# Mutating a nanobody against a thioredoxin family protein

The surface that this nanobody covered on its target, a thioredoxin family protein, was made mostly of loops. It combined an exposed tryptophan, nonpolar patches, a few charged side chains and backbone groups available for hydrogen bonding. All structures and binding effects here were model predictions, and experiments might show something different.

Target sequence: MNVGIVFFGASWCRPCKAAWPLTQRMAEEFGVALDYVDVEYGDNRANDVTAIPTVRAYDEHGDMVAEIRGNVSQGQLDAFFGELS

Starting nanobody: QVQLQESGGGLVQPGGSLRLSCAASGSVSDDYNSGWYRQAPGKQREPVAISFDDGSTEYAEPVKGRFTISRDNAQNKVYLQMNSLKPEDTAVYYCWLYQFDKYDLSWGQGTQVTVSS

Here is the predicted structure of the unmutated complex.
Amino acid sequence: MNVGIVFFGASWCRPCKAAWPLTQRMAEEFGVALDYVDVEYGDNRANDVTAIPTVRAYDEHGDMVAEIRGNVSQGQLDAFFGELS
Amino acid sequence: QVQLQESGGGLVQPGGSLRLSCAASGSVSDDYNSGWYRQAPGKQREPVAISFDDGSTEYAEPVKGRFTISRDNAQNKVYLQMNSLKPEDTAVYYCWLYQFDKYDLSWGQGTQVTVSS
Repeated sequence: MNVGIVFFGASWCRPCKAAWPLTQRMAEEFGVALDYVDVEYGDNRANDVTAIPTVRAYDEHGDMVAEIRGNVSQGQLDAFFGELS
Repeated sequence: QVQLQESGGGLVQPGGSLRLSCAASGSVSDDYNSGWYRQAPGKQREPVAISFDDGSTEYAEPVKGRFTISRDNAQNKVYLQMNSLKPEDTAVYYCWLYQFDKYDLSWGQGTQVTVSS
């Protein structure tokens, strides 16, 4: 599957600090691109984000195909990346 | 599930003052960060001020010494006192609130501040 992953967070978000390295490891393991987006700054994809951390997968057409909102744990990431296979 | 409503914006002359209010309703926990950001036409949004749950505050460099963020936890309100306003402060000001235990981030609808002679 040809997808890109976006992690939405903020510098003041303590749960984001815990979740970001887990997400990085999974993205590296699956060989997919990963972007970090700070919700306080100008990326329009963050405009509808109401929980952080949030992890989204977008297909090559820009459609969201998977999402984790809030509690980004290893188990949540396992399921999320499993859906992309 | 927190709803935010800003008020207090308007037109003011350079050197003037405004006080913005942000009223939070819904299920608001005791532990939250809250803050303000602003966006001027044709520009990216930028942070202005943060009030942390431990009582500390942080300000963007352009507003330090002129703006003061405060909160009233009993009424679930956050305030931004803006003094010595300049034309470059003209923007729509938005409040936000983040609840750690719920991972919940809420945004307000914005209030216009215009500094012009």

Residues are numbered sequentially along each chain, without an antibody numbering scheme. The binder's CDR3 loop lay against target W12 to P15, T50, I52, G70 and N71. CDR2 met target W12 and R14, while the framework covered target V39 to G42, N47 and V49.

Every mutation was in the binder. Each mutant was built from and compared with the reference, the best design up to that point, beginning with the starting nanobody.

## L105T

Set against the reference, the L105T mutant was predicted to bind less well. In CDR3, L105 had rested against target V39 and I52. Threonine kept the backbone hydrogen bond to target T50 but exchanged those nonpolar partners for target W12, and binder W107 lost its hydrogen bond to target V49. Although new contacts formed elsewhere, a short, polar side chain probably covered this patch poorly. The mutation was dropped.

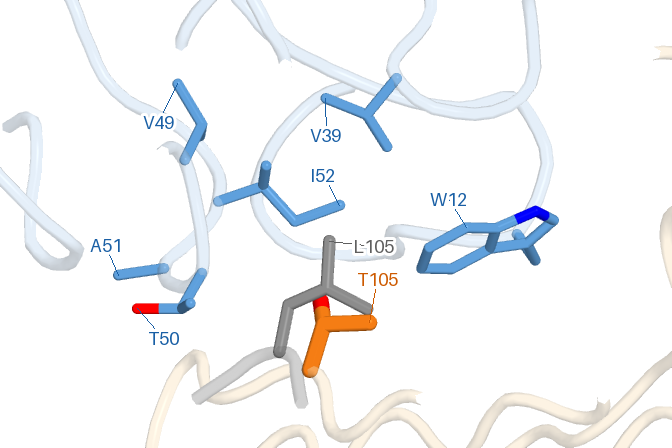
L105T near target W12, V39 and V49 to I52, with the old side chain in gray, the new one in orange and target residues in blue. Here and below, any dashes link polar atoms that lie close in one sampled model; the discussion ignores those that don't recur across predictions.

## F52Y

Incorporating F52Y left the predicted affinity about the same. In CDR2, F52 had only grazed target W12, and tyrosine made fuller contact with it. That closer fit brought no evident benefit, so the reference stood.

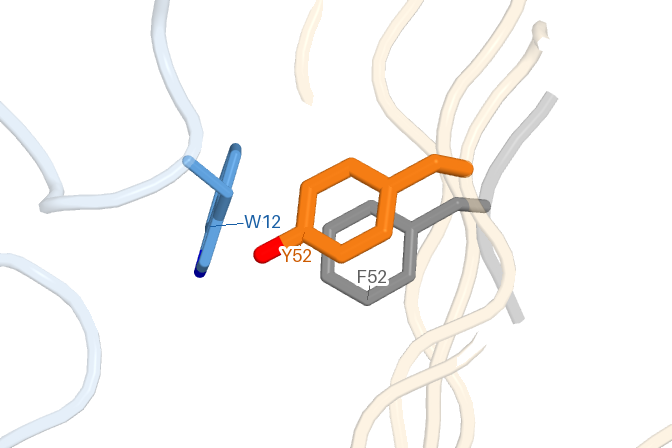
F52Y beside target W12.

## Y98T/Y103R

With Y98T/Y103R, the binder was predicted to grip the target far worse. Both CDR3 tyrosines had hydrogen-bonded to the backbone of target I52. Y98 also lay against target W12, C13 and I52, and Y103 against target P15, G70 and N71. The mutant could not be placed reliably, so its contacts were unknown. Removing both rings plausibly stripped out much of the interface, but the pair could not show which loss mattered more. Neither mutation was kept.

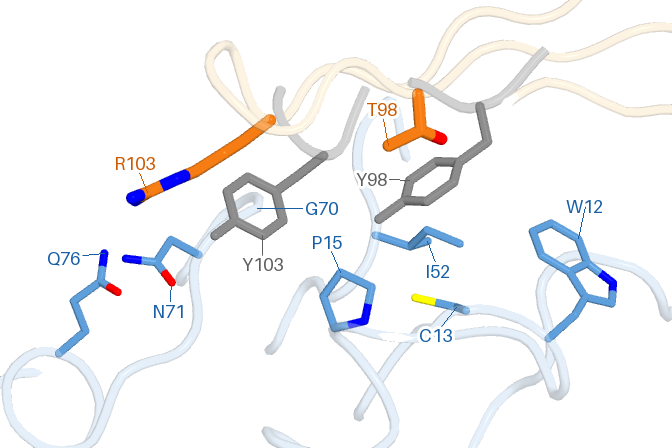
Y98T/Y103R with target W12, C13, P15, I52, G70, N71 and Q76.

## Y98L

For the modelled complex, Y98L was a strongly affinity-reducing change. Again no dependable binding arrangement emerged, this time after a change at position 98 alone. Leucine is hydrophobic, but it has neither a flat ring to set against target W12 nor a hydroxyl to offer the backbone of target I52. Nonpolar character alone seemed insufficient, and Y98 stayed.

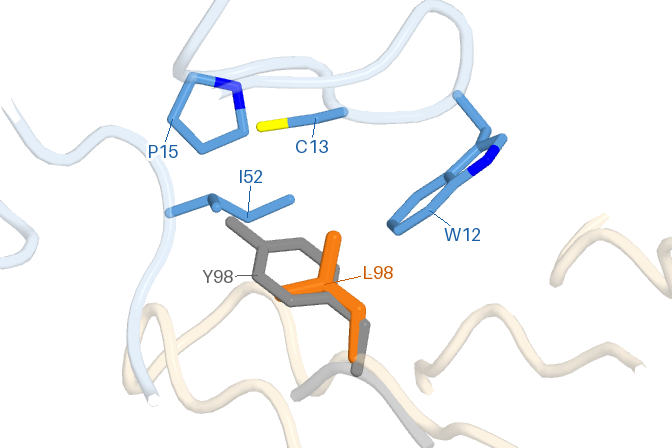
Y98L with target W12, C13, P15 and I52.

## F100Q

The status of F100Q was improved predicted affinity over the reference. F100, in CDR3, had leaned on target R14. Glutamine preserved that contact and added a hydrogen bond to the arginine's backbone, while binder L105 gained contact with target W12. A neutral amide may have suited this polar spot better than a phenyl ring. This mutant became the reference.

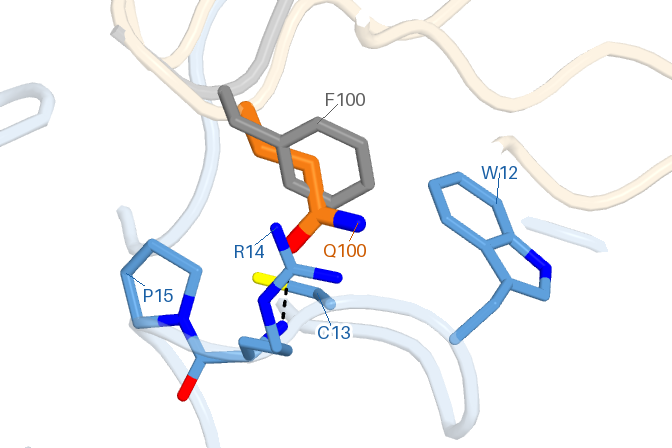
F100Q beside target W12, C13, R14 and P15.

## D53E/Y103L

Compared with the new reference, D53E/Y103L came out weaker in predicted binding. D53, in CDR2, had formed a salt bridge with target R14, whereas the longer glutamate found no lasting partner despite carrying the same charge. Leucine at 103 kept target P15, G70 and the backbone bond to target I52, but no longer reached target N71. Binder L105 also lost contact with target W12. Either mutation could have been responsible, and both were discarded.

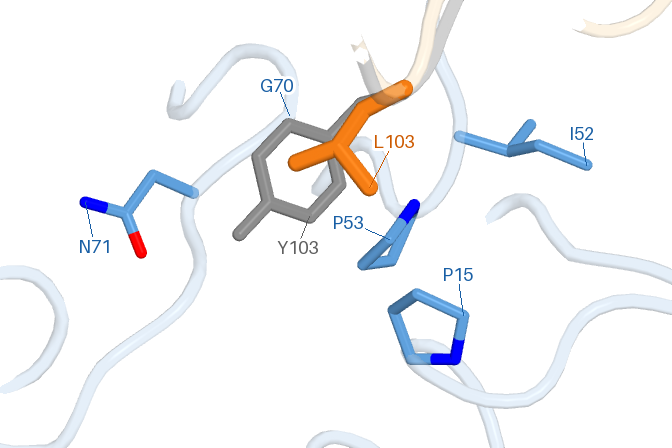
Y103L with target P15, I52, P53, G70 and N71.

## N33Q

Introducing N33Q made little difference to the computed affinity. N33, in CDR1, had hydrogen-bonded to the backbone of target W12, and the longer amide did the same. Binder Q100 gave up its hydrogen bond to target R14 and touched target P15. With the chemistry at 33 essentially preserved, the mutation offered no advantage and was not kept.

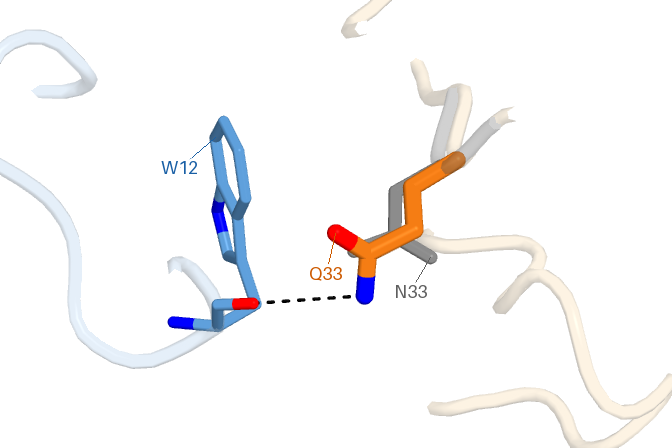
N33Q beside target W12.

## N33L/F52Y

With N33L/F52Y, the binder was expected to hold the target more tightly. Leucine replaced the hydrogen bond to the backbone of target W12 with nonpolar contact against that residue. Position 52 touched the same tryptophan both before and after. Enclosing its indole ring more fully may have helped, even though binder Q100 lost its bond to target R14 and binder L105 lost contact with target W12.

F52Y had been neutral on an earlier reference, which hinted at a role for leucine. However, N33L was never tested alone, so the gain belonged to the pair. Both were carried forward with F100Q as the new reference.

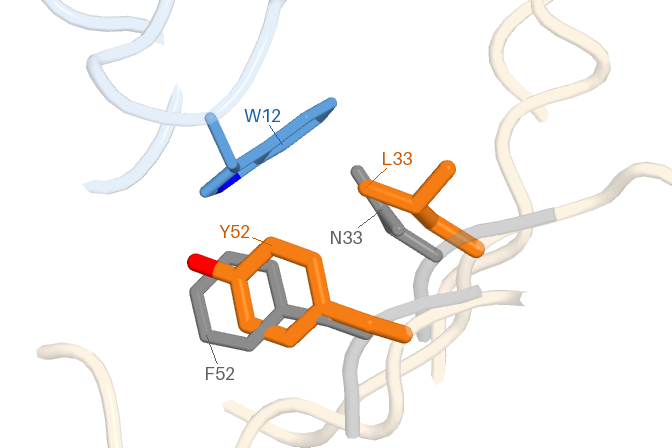
N33L/F52Y around target W12.

## Q100R/Y103F

In the complex, Q100R/Y103F was computed to reduce affinity. Q100 by now only brushed target R14 and P15. Arginine settled against that proline but brought a positive charge close to target R14. Phenylalanine retained the contacts of Y103, while binder Q44 and R45 lost their respective contacts with target G42 and N47. Charge repulsion was a plausible cause, although a cost from removing the tyrosine hydroxyl could not be excluded. The reference was unchanged.

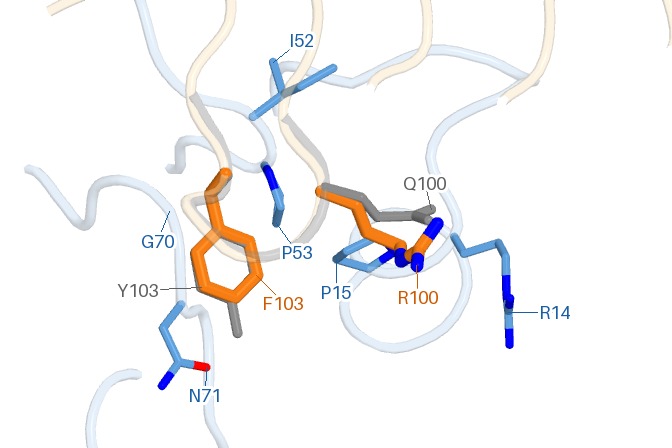
Q100R/Y103F with target R14, P15, I52, P53, G70 and N71.

## L105H

The verdict on L105H was greatly diminished predicted affinity. Histidine left target V39 and I52, lost the backbone bond to target T50, and instead touched target W12 and hydrogen-bonded to target E40. The whole binder shifted, giving Y52 new contacts but costing R45 its bond to target V39. As with threonine, a polar side chain seemed a poor match for the nonpolar patch, and new hydrogen bonds did not compensate. L105 stayed.

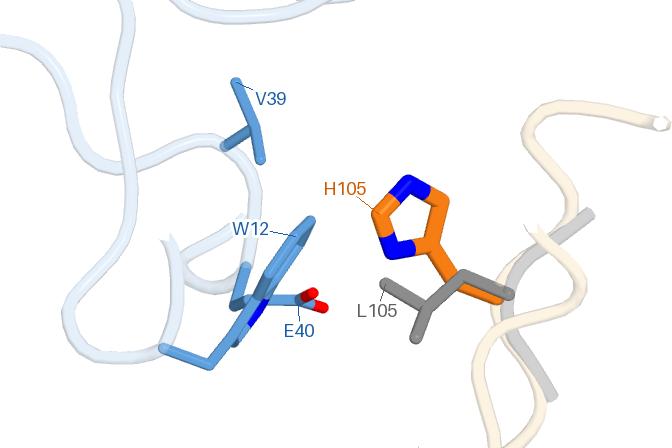
L105H with target W12, V39 and E40, with the old binder laid onto the new pose.

## D104E

When D104E was set against the reference, their predicted binding was comparable. Aspartate and glutamate at this CDR3 position both merely skimmed target T50. Lengthening the acidic side chain found no new partner, and the mutation was not adopted.

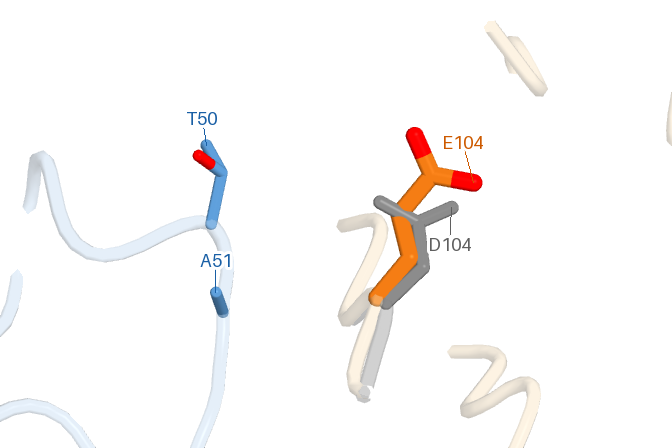
D104E near target T50 and A51.

## Y32T

Incorporating Y32T did not appreciably alter the modelled affinity. Neither residue at this CDR1 position made persistent contact with the target. Elsewhere, binder D31 gained a salt bridge with target R14, and binder Q100 recovered its bond to that residue's backbone. These additions brought no clear gain, and the reference stood.

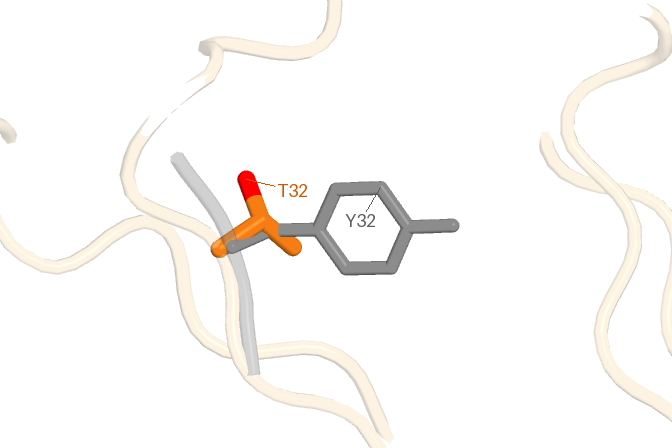
Y32T, with no target residue close enough to be drawn.

## Y103W

With Y103W, the binder's predicted grip was about the same. Tryptophan covered target P15, G70 and N71 and kept the backbone bond to target I52, just as tyrosine had. The site apparently accepted a larger aromatic ring without rewarding it, so Y103 remained.

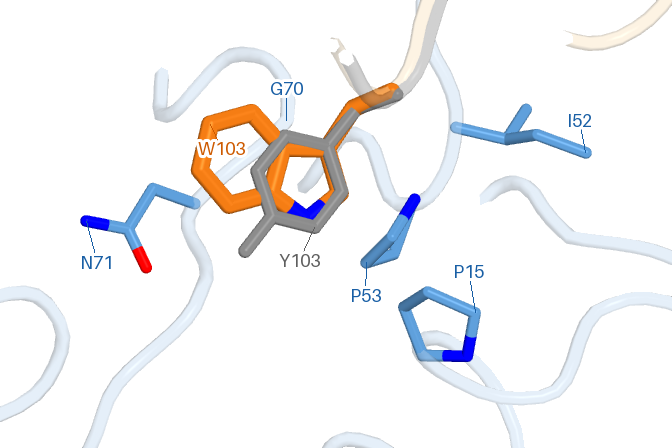
Y103W with target P15, I52, P53, G70 and N71.

## Y98P

For the binder in complex with the target, Y98P was predicted to lower affinity sharply. As with the other replacements of Y98, no trustworthy placement was found. Proline removed the ring and hydroxyl that had engaged target W12, C13 and I52, and its constrained backbone may also have distorted CDR3. It was discarded.

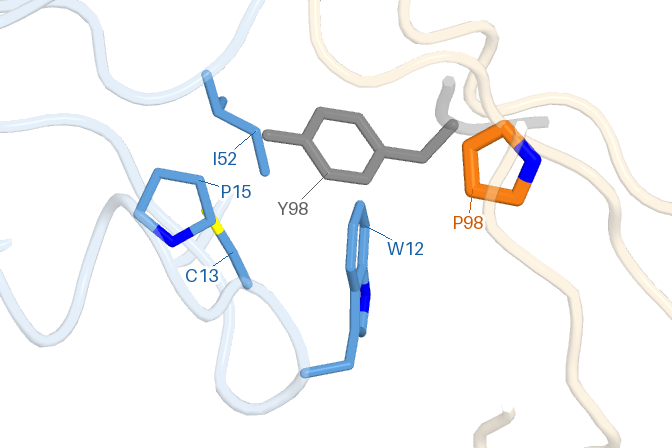
Y98P with target W12, C13, P15 and I52.

## S34A/D104E

The status of S34A/D104E was predicted affinity retained at about the reference level. Position 34, in CDR1, stayed clear of the target as either serine or alanine. Glutamate at 104 grazed target A51 as well as T50, but the contact remained marginal. Neither mutation was carried forward.

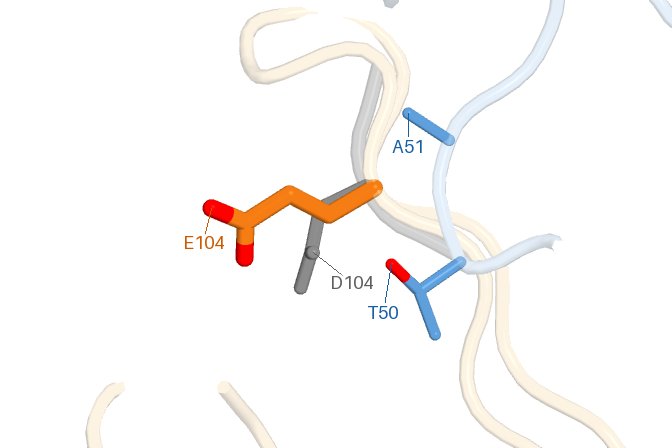
D104E beside target T50 and A51.

## S34A

Tested alone against the reference, S34A was indistinguishable in predicted binding. The serine hydroxyl had no regular partner on the target, and alanine gained none. This agreed with the double mutant, and the reference stayed in place.

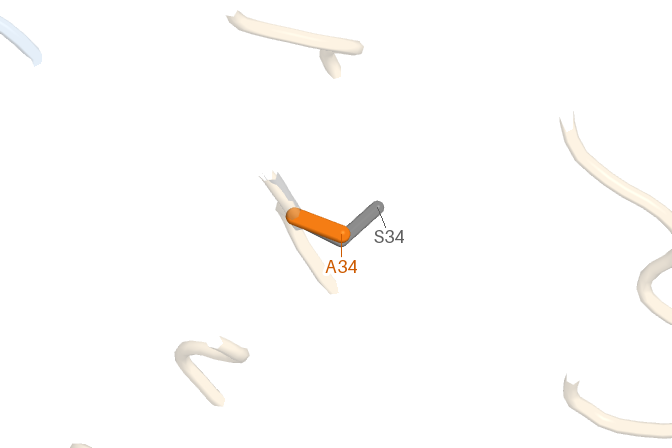
S34A, with no target residue near enough to be shown.

## L105W

Introducing L105W left the expected affinity roughly unchanged. Tryptophan kept target V39 and the backbone bond to target T50, gave up target I52, and lay against target W12 and T50. Binder Q44, R45 and W107 each lost some contact. Unlike threonine and histidine, this large hydrophobic side chain still covered target V39, which may explain why it was tolerated. It was not adopted.

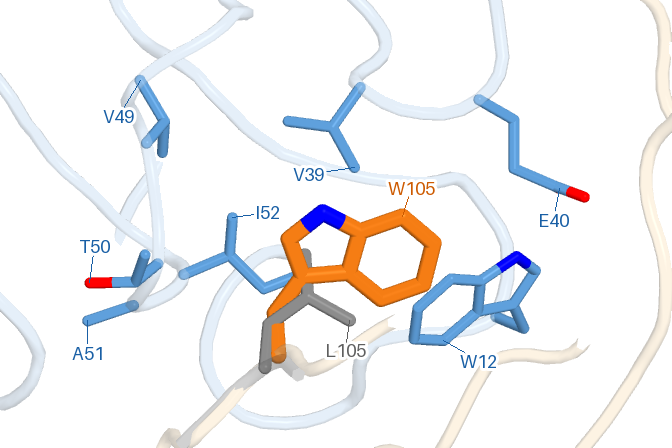
L105W with target W12, V39, E40 and V49 to I52.

## Y32T/S34A

With Y32T/S34A, the binder was modelled to hold the target about as well as the reference did. Neither CDR1 position engaged the target before or after, although binder Q100 again recovered its bond to the backbone of target R14. These individually neutral mutations were also neutral together, and were not kept.

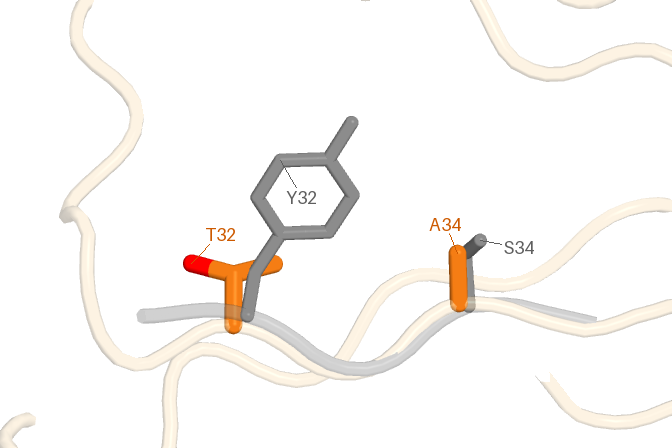
Y32T/S34A, with no target residue within drawing range.

## The final design

The best design was N33L/F52Y/F100Q. It was predicted to bind far better than the starting nanobody, and its interface was modelled with confidence.

Final sequence: QVQLQESGGGLVQPGGSLRLSCAASGSVSDDYLSGWYRQAPGKQREPVAISYDDGSTEYAEPVKGRFTISRDNAQNKVYLQMNSLKPEDTAVYYCWLYQQDKYDLSWGQGTQVTVSS

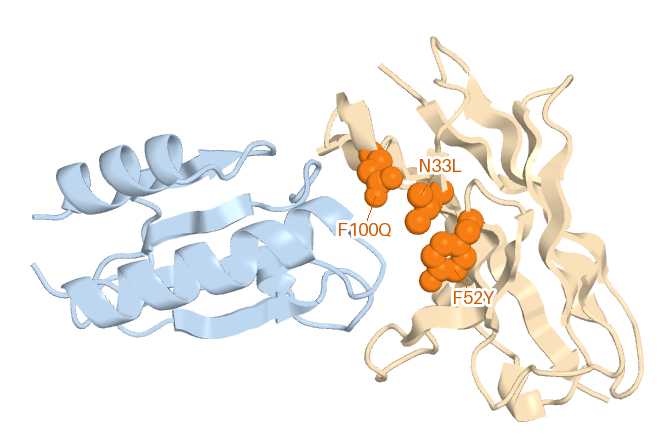
The whole final complex, with the target in pale blue, the binder in pale orange and the side chains that differ from the start as orange spheres.

## What this target wanted from a binder

The predictions favored a nonpolar and aromatic enclosure around target W12, supplied by binder L33, I50, Y52, W96 and Y98. Tyrosine at 98, which also bonded to the backbone of target I52, appeared especially hard to replace: every mutant lacking it fared far worse.

At binder 105, the predictions favored a sizeable hydrophobic side chain covering target V39, with leucine or tryptophan preferred to threonine or histidine. At binder 103, tyrosine and tryptophan served about equally over target P15, G70 and N71. Both positions also made backbone hydrogen bonds, 105 to target T50 and 103 to target I52.

Near target R14, neutral glutamine at binder 100 was favored over phenylalanine, although its hydrogen bond did not persist in the final design. Arginine there looked best avoided, on the evidence of one double mutant. Binder Q44, R45, P47 and W107 formed the framework's share of the interface, around target V39 to G42, N47 and V49, but their requirements were untested. The substitutions tried at binder 32, 34 and 104 mattered little.

Overall, the predictions favored close packing around the target's tryptophan with the CDR3 backbone bonds intact, and argued against trading nonpolar coverage at 105 for polar contacts.